The target was a STAS/SEC14 domain-containing protein from Alphaproteobacteria, possibly a single domain of it. The binding site spanned a helical surface and the neighbouring strands and loops, and the binder was a nanobody.

Target sequence: MPLYWTIDSRQQLVVVTAEGDVTRADVDDYLDAIEGGGAVAYRKLCDGRAGSLVMTHDEMMAVAVRFRSYHHRPVGALAIVLPHDKAEPVARMLGILASAERPLKLFTSLAPAQRWIDSLVPAQ

Starting nanobody: QVQLVEYGGGSVQAGGYLRLSCVASGSISLFLLLGWYRQAPGKERELVASITRSGRLDYADSVKGRFTISRDNAKNTVYLQMNSLKPEDTAVYYCAALDLWEDGDFYWGQGTQVTVSS

Co-folded model of the target and the binder:
Amino acid sequence: MPLYWTIDSRQQLVVVTAEGDVTRADVDDYLDAIEGGGAVAYRKLCDGRAGSLVMTHDEMMAVAVRFRSYHHRPVGALAIVLPHDKAEPVARMLGILASAERPLKLFTSLAPAQRWIDSLVPAQ
Amino acid sequence: QVQLVEYGGGSVQAGGYLRLSCVASGSISLFLLLGWYRQAPGKERELVASITRSGRLDYADSVKGRFTISRDNAKNTVYLQMNSLKPEDTAVYYCAALDLWEDGDFYWGQGTQVTVSS
Repeated sequence: MPLYWTIDSRQQLVVVTAEGDVTRADVDDYLDAIEGGGAVAYRKLCDGRAGSLVMTHDEMMAVAVRFRSYHHRPVGALAIVLPHDKAEPVARMLGILASAERPLKLFTSLAPAQRWIDSLVPAQ
Repeated sequence: QVQLVEYGGGSVQAGGYLRLSCVASGSISLFLLLGWYRQAPGKERELVASITRSGRLDYADSVKGRFTISRDNAKNTVYLQMNSLKPEDTAVYYCAALDLWEDGDFYWGQGTQVTVSS
């Protein structure tokens, strides 16, 4: 499985790990789990260093539109960890998400991402 | 600590054109993504156009064929050429940039008003 995640309701934290080719269906399954688990407002730490997006432009837009559909309710902060050479496709998707004015940051290593996530309070 | 300043907003009649400029305090060739966003009253902010570091372009469907994003790295400036303007293009336009250095974040300009009257 190219995406796997844990949802921790006590810490209000979602941890996501990407390994291999991540398709639109993989992201849709993840978003279904966040909605079903009541975790849209949770902070999210995504380690994408071992993953790659395998999506067309239209698929990336569809995913971003779906993620923006939550903006009328609290949306938790997002930290994404990627190496420099994998960041550009994700940056295109993040450009769409940034219009929602949520806290979001890219990192090249896990430790600073974890520290940033730990420094935040959960969105209400 | 990158600062972005928008120029070129104003009022124009439908069918007209405007060119927006966004001047950065640092080198724009290093950003992963540069973009123009807009927000109309009572509406959500939306991406209008973006250009990646490698030159890949994205446009909102509502502006394709009418708007063009471009950049001049020597002048640290990003442009939005807006042709065939319509009243529905009326919004505050924001320049934004995404950096990936230690902790990547979006940097935003203050916004410039564009008003298109029929």

Residues are numbered sequentially along each chain, not by an antibody scheme. All structures and outcomes here were computed, and none was tested experimentally. Each candidate was built on the current lead, initially the starting nanobody, and compared with it. Swaps always refer to the binder.

## Candidate 1: All three CDRs

L33Y/R53N/S54H/D103M came out behind in the prediction. In CDR1, Y33 kept leucine's packing on target A91 and G95, while N53 in CDR2 still only grazed target E88. H54 retained one kind of hydrogen bond to E88 but lost the backbone one. In CDR3, M103 traded a salt bridge with target K105 for packing on target F107. These polar losses may have contributed.

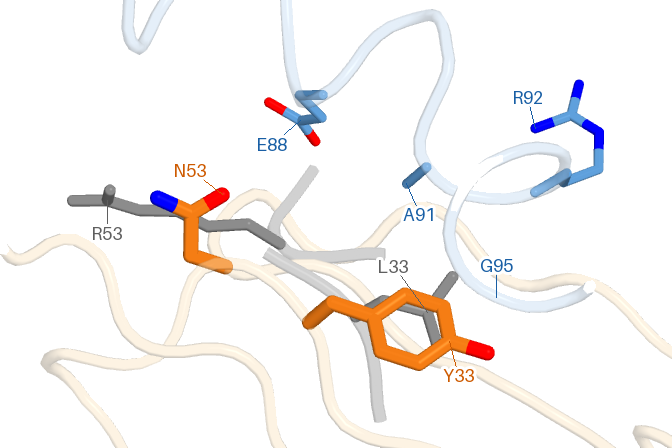
L33Y and R53N near target E88, A91 and G95, with old side chains gray, new ones orange and target residues blue. Dashes in these pictures mark polar contacts in a single prediction; some don't hold up in repeat predictions, and the text doesn't count them.

## Candidate 2: Positions 33 and 103

L33T/D103E made the modelled interaction much weaker, leaving no reliable bound structure to inspect. Glutamate preserved the charge that had paired with target K105, though with a longer reach. Threonine, smaller and more polar than leucine, perhaps covered target A91 and G95 poorly.

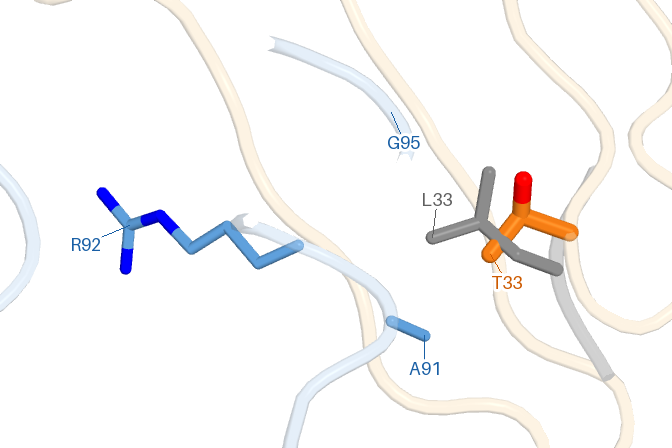
L33T beside target A91, R92 and G95.

## Candidate 3: Basic side chains

L33R/L98R/L100F/D103K was far less likely to bind, by the model, which could not settle on a placement. Arginines replaced leucines that had rested on target A91, phenylalanine enlarged the residue against target H84, and lysine replaced the acidic partner of target K105. Buried charge and repulsion were both plausible costs.

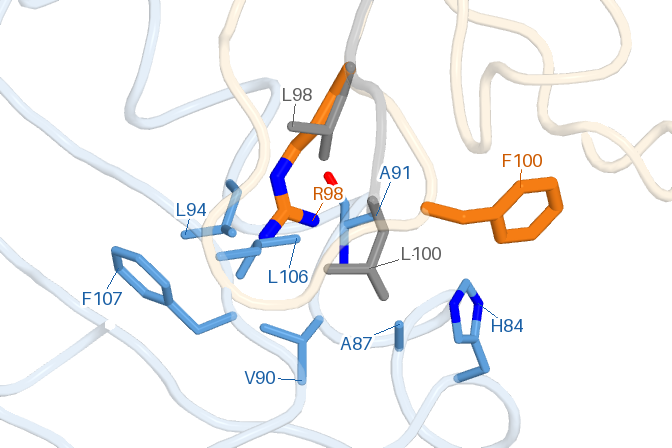
L100F and L98R near target H84, A91 and L106, overlaid on the earlier design's pose.

## Candidate 4: CDR2 and a proline

With T52H/S54E/D58M/L100P, the modelled interface deteriorated sharply and its geometry became uncertain. Binder T52 and S54 had hydrogen-bonded to target E88, and binder D58 had formed a salt bridge with target R92, which methionine cannot do. Proline's missing amide hydrogen may also have disrupted the backbone bond to target H84.

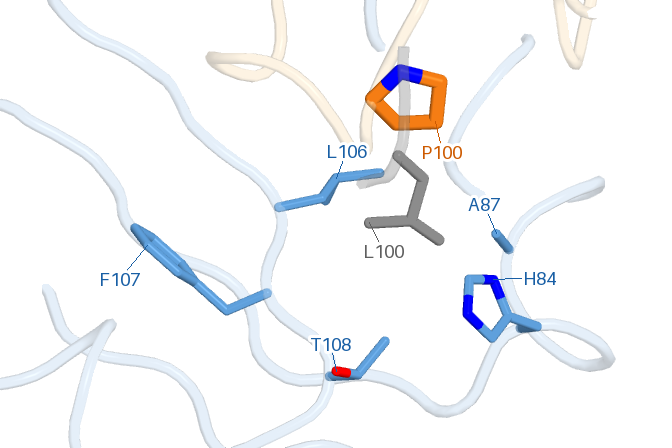
L100P beside target H84, A87 and L106.

## Candidate 5: The end of CDR3

G104S/F106L left the prediction essentially unchanged, so the current lead stayed. Serine preserved glycine's backbone pairing with target L106 and added a further hydrogen bond there. The binder's new leucine merely brushed target A98, whereas phenylalanine had also covered target L94, G95 and L104. Gain and loss may have cancelled.

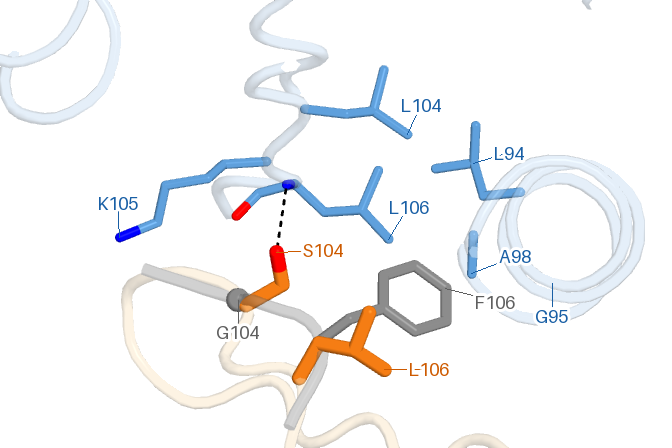
G104S and F106L near target L94, A98 and L106.

## Candidate 6: Positions 98 and 104

L98F/G104I was computed to be unfavorable. Binder F98 extended leucine's packing to target L94, but I104 lost the backbone pairing with target L106. A branched side chain probably fitted poorly where the chains ran so close together.

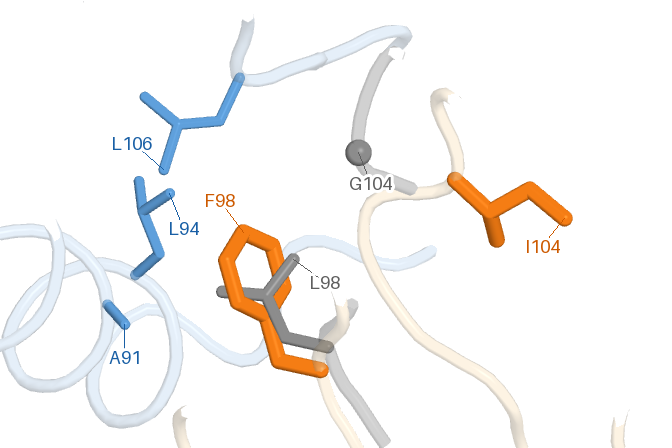
L98F and G104I near target A91, L94 and L106.

## Candidate 7: Rearranged charges

L33K/R56M/L57D/D103F fell far behind in the prediction, with no dependable complex. Methionine removed a positive charge near target R92, and position 57 had scarcely met the target. Likelier liabilities were lysine on the nonpolar patch at target A91 and G95, and the lost charge pairing with target K105.

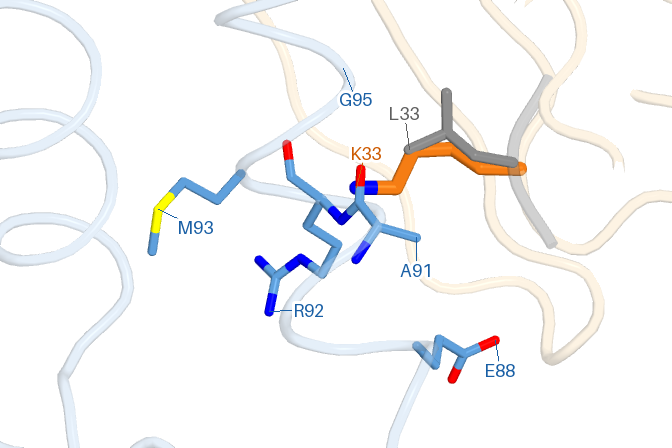
L33K near target A91, R92 and G95, overlaid on the earlier design's pose.

## Candidate 8: Positions 52, 98, 101 and 106

For T52M/L98S/W101Y/F106K, the modelled interaction was much weaker and the placement unresolved. Methionine lacked the hydroxyl that could bond to target E88, while tyrosine kept a ring where tryptophan had met target H84. Serine and lysine replaced hydrophobic residues covering target A91, L94 and L106, probably a substantial cost.

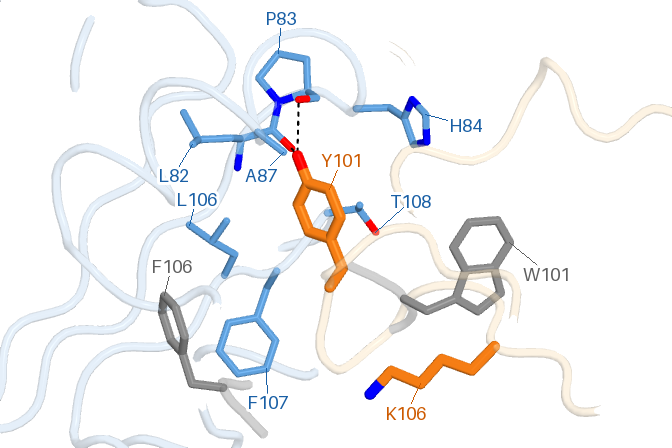
W101Y and F106K, with target H84, L106 and F107.

## Candidate 9: Tryptophan in CDR1

L33W/S54T/L98M/G104S came out about level in the prediction and was not kept. Binder W33 additionally reached target R92, T54 preserved the hydrogen bonds to target E88, and S104 again bonded to target L106. Binder M98 shifted its packing from target L106 to L94. Losses elsewhere, including binder F106 against target L104, may have offset the gains.

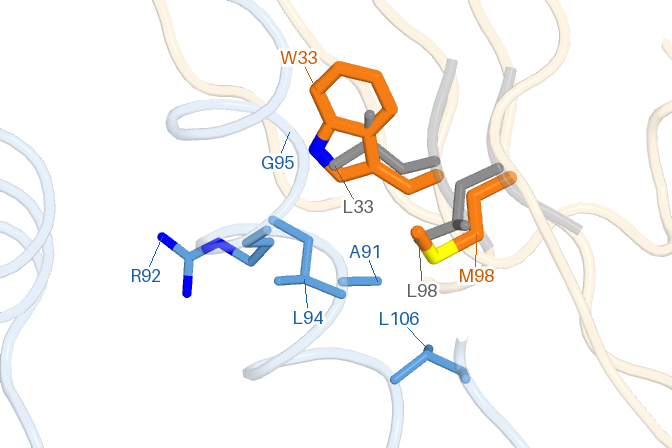
L33W and L98M near target A91, R92 and L94.

## Candidate 10: Three aspartates and a glycine

D58N/D103N/G104L/D105Y was computed to be strongly unfavorable, and no trustworthy arrangement emerged. The asparagines could not maintain the salt bridges to target R92 and K105. Leucine and tyrosine added bulk beside target L106 and K105, possibly obstructing backbone pairing.

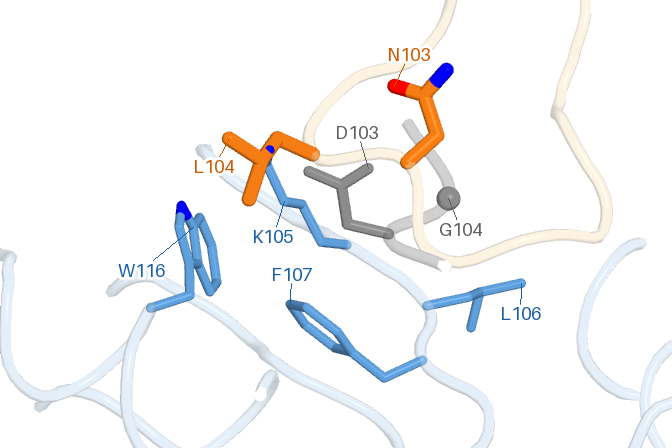
G104L and D103N near target K105, L106 and F107, overlaid on the earlier design's pose.

## Candidate 11: Positions 54 and 56

S54D/R56I strengthened the modelled interaction and became the current lead. Isoleucine still packed on target R92, without arginine's like charge. Binder D54 gave up serine's hydrogen bonds and brought a negative charge near target E88, although binder R53 now formed a salt bridge with that glutamate. Relieved repulsion at R92 was a plausible explanation, but neither swap was tried alone.

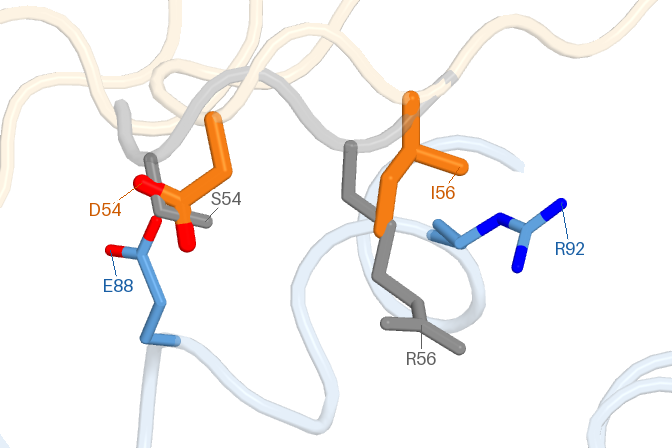
R56I and S54D beside target E88 and R92.

## Candidate 12: Positions 53, 103, 104 and 106

R53I/D103E/G104V/F106L made binding far less likely, by the model, and gave no credible complex. Isoleucine removed the new salt bridge to target E88, and glutamate lengthened a residue that now lay against target F107. Valine may have crowded the pairing with target L106, while leucine offered less surface to target L94 and A98.

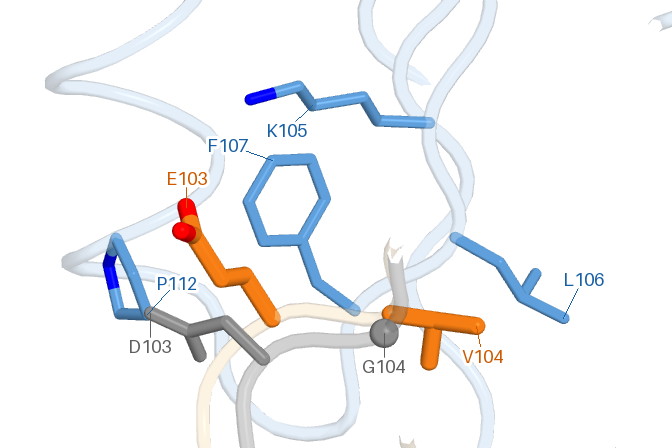
D103E and G104V near target K105, L106 and F107.

## Candidate 13: Aromatics in CDR1 and CDR2

The modelled interface deteriorated with L32F/I56Y. Binder Y56 kept its contact with target R92 and gained a hydrogen bond to target H57. However, binder F32 touched only target A87, losing leucine's packing on E88 and A91. The ring may have sat less snugly against the helix.

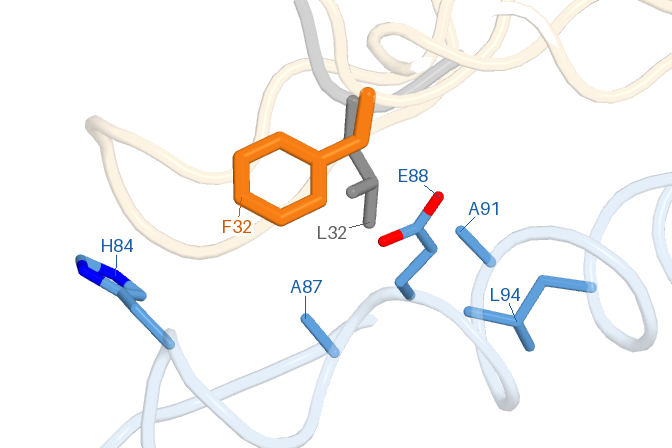
L32F near target A87, E88 and A91.

## Candidate 14: The middle of CDR3

D99S/L100I/W101G/D105T came out ahead in the prediction and, added to S54D/R56I, became the current lead. Binder G101 exchanged tryptophan's packing on target H84 for backbone pairing with target L106. T105 traded a salt bridge with target K105 for a hydrogen bond to the backbone of target L104. I100 lost its backbone bond to H84 and contact with target A87 but reached target F107 and T108, while S99 only skimmed L106. Together, the swaps seemed to fit the loop more closely along the strand.

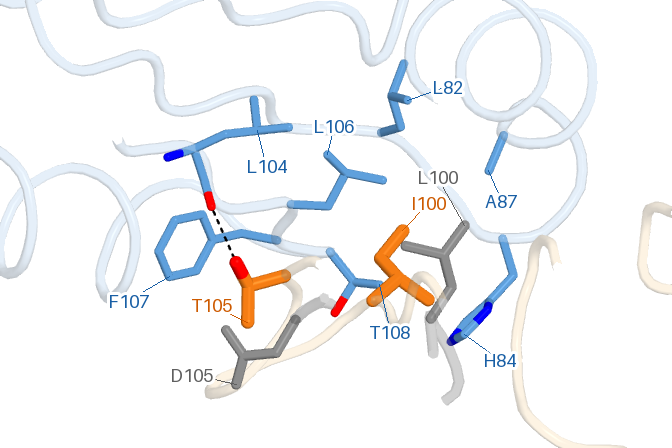
L100I and D105T near target H84, L104 and F107.

## Candidate 15: Positions 56, 99, 100 and 103

I56V/S99N/I100P/D103S weakened the modelled interaction. The shorter valine hardly reached target R92, and proline lost isoleucine's packing on target L106, F107 and T108, only grazing H84. Binder positions 99 and 103 made little contact before or after, so reduced packing seemed the likelier cause.

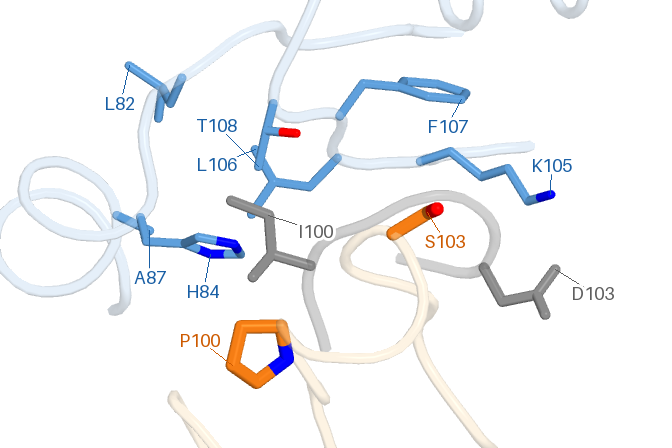
I100P and D103S near target H84, L106 and F107.

## Candidate 16: Positions 53, 59, 98 and 101

R53Y/Y59V/L98A/G101L finished far behind in the prediction, without a convincing bound structure. Binder R53 and Y59 had been peripheral in the current lead. Alanine removed most of the side chain covering target A91, L94 and L106, and leucine may have hindered the backbone pairing that glycine had made with L106.

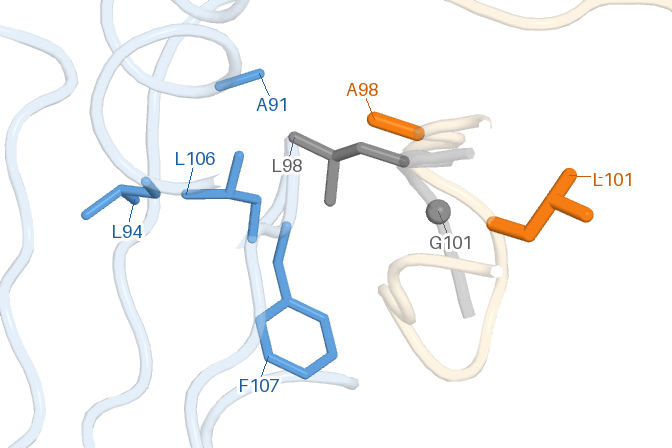
L98A and G101L near target A91, L94 and L106.

## What this target wants

The best design overall was candidate 14, carrying S54D/R56I/D99S/L100I/W101G/D105T. It was predicted to bind better than the start, with moderate confidence in its interface.

Final nanobody: QVQLVEYGGGSVQAGGYLRLSCVASGSISLFLLLGWYRQAPGKERELVASITRDGILDYADSVKGRFTISRDNAKNTVYLQMNSLKPEDTAVYYCAALSIGEDGTFYWGQGTQVTVSS

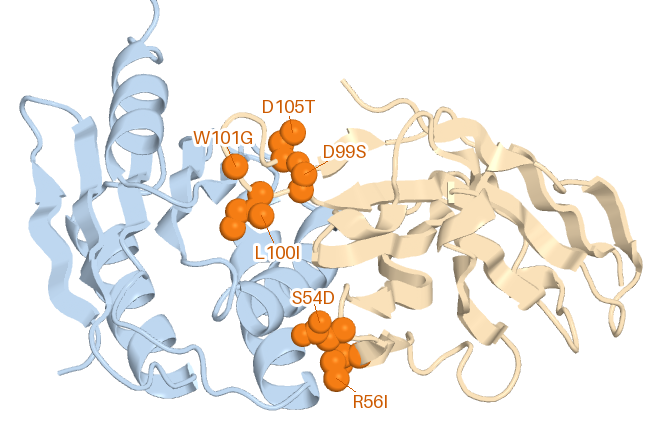
The whole final complex, with the target pale blue, the binder pale orange and side chains differing from the start as orange spheres.

Because swaps came in groups, lessons about single positions remain inferences. The predictions favor hydrophobic cover of target A87, A91, L94, G95 and A98, supplied by binder L32, L33, L98 and F106 alongside framework Y37 and W108. Along the target strand, they favor backbone pairing with L106 through glycine at binder 101 and glycine or serine at 104, flanked by I100 for packing and T105 for a hydrogen bond. Around target R92, they favor an acidic partner at binder 58 and an uncharged isoleucine at 56, with T52 bonding to target E88.

The predictions argue against charged or small residues at binder 33 and 98, proline at 100, and bulky aliphatic side chains at 104.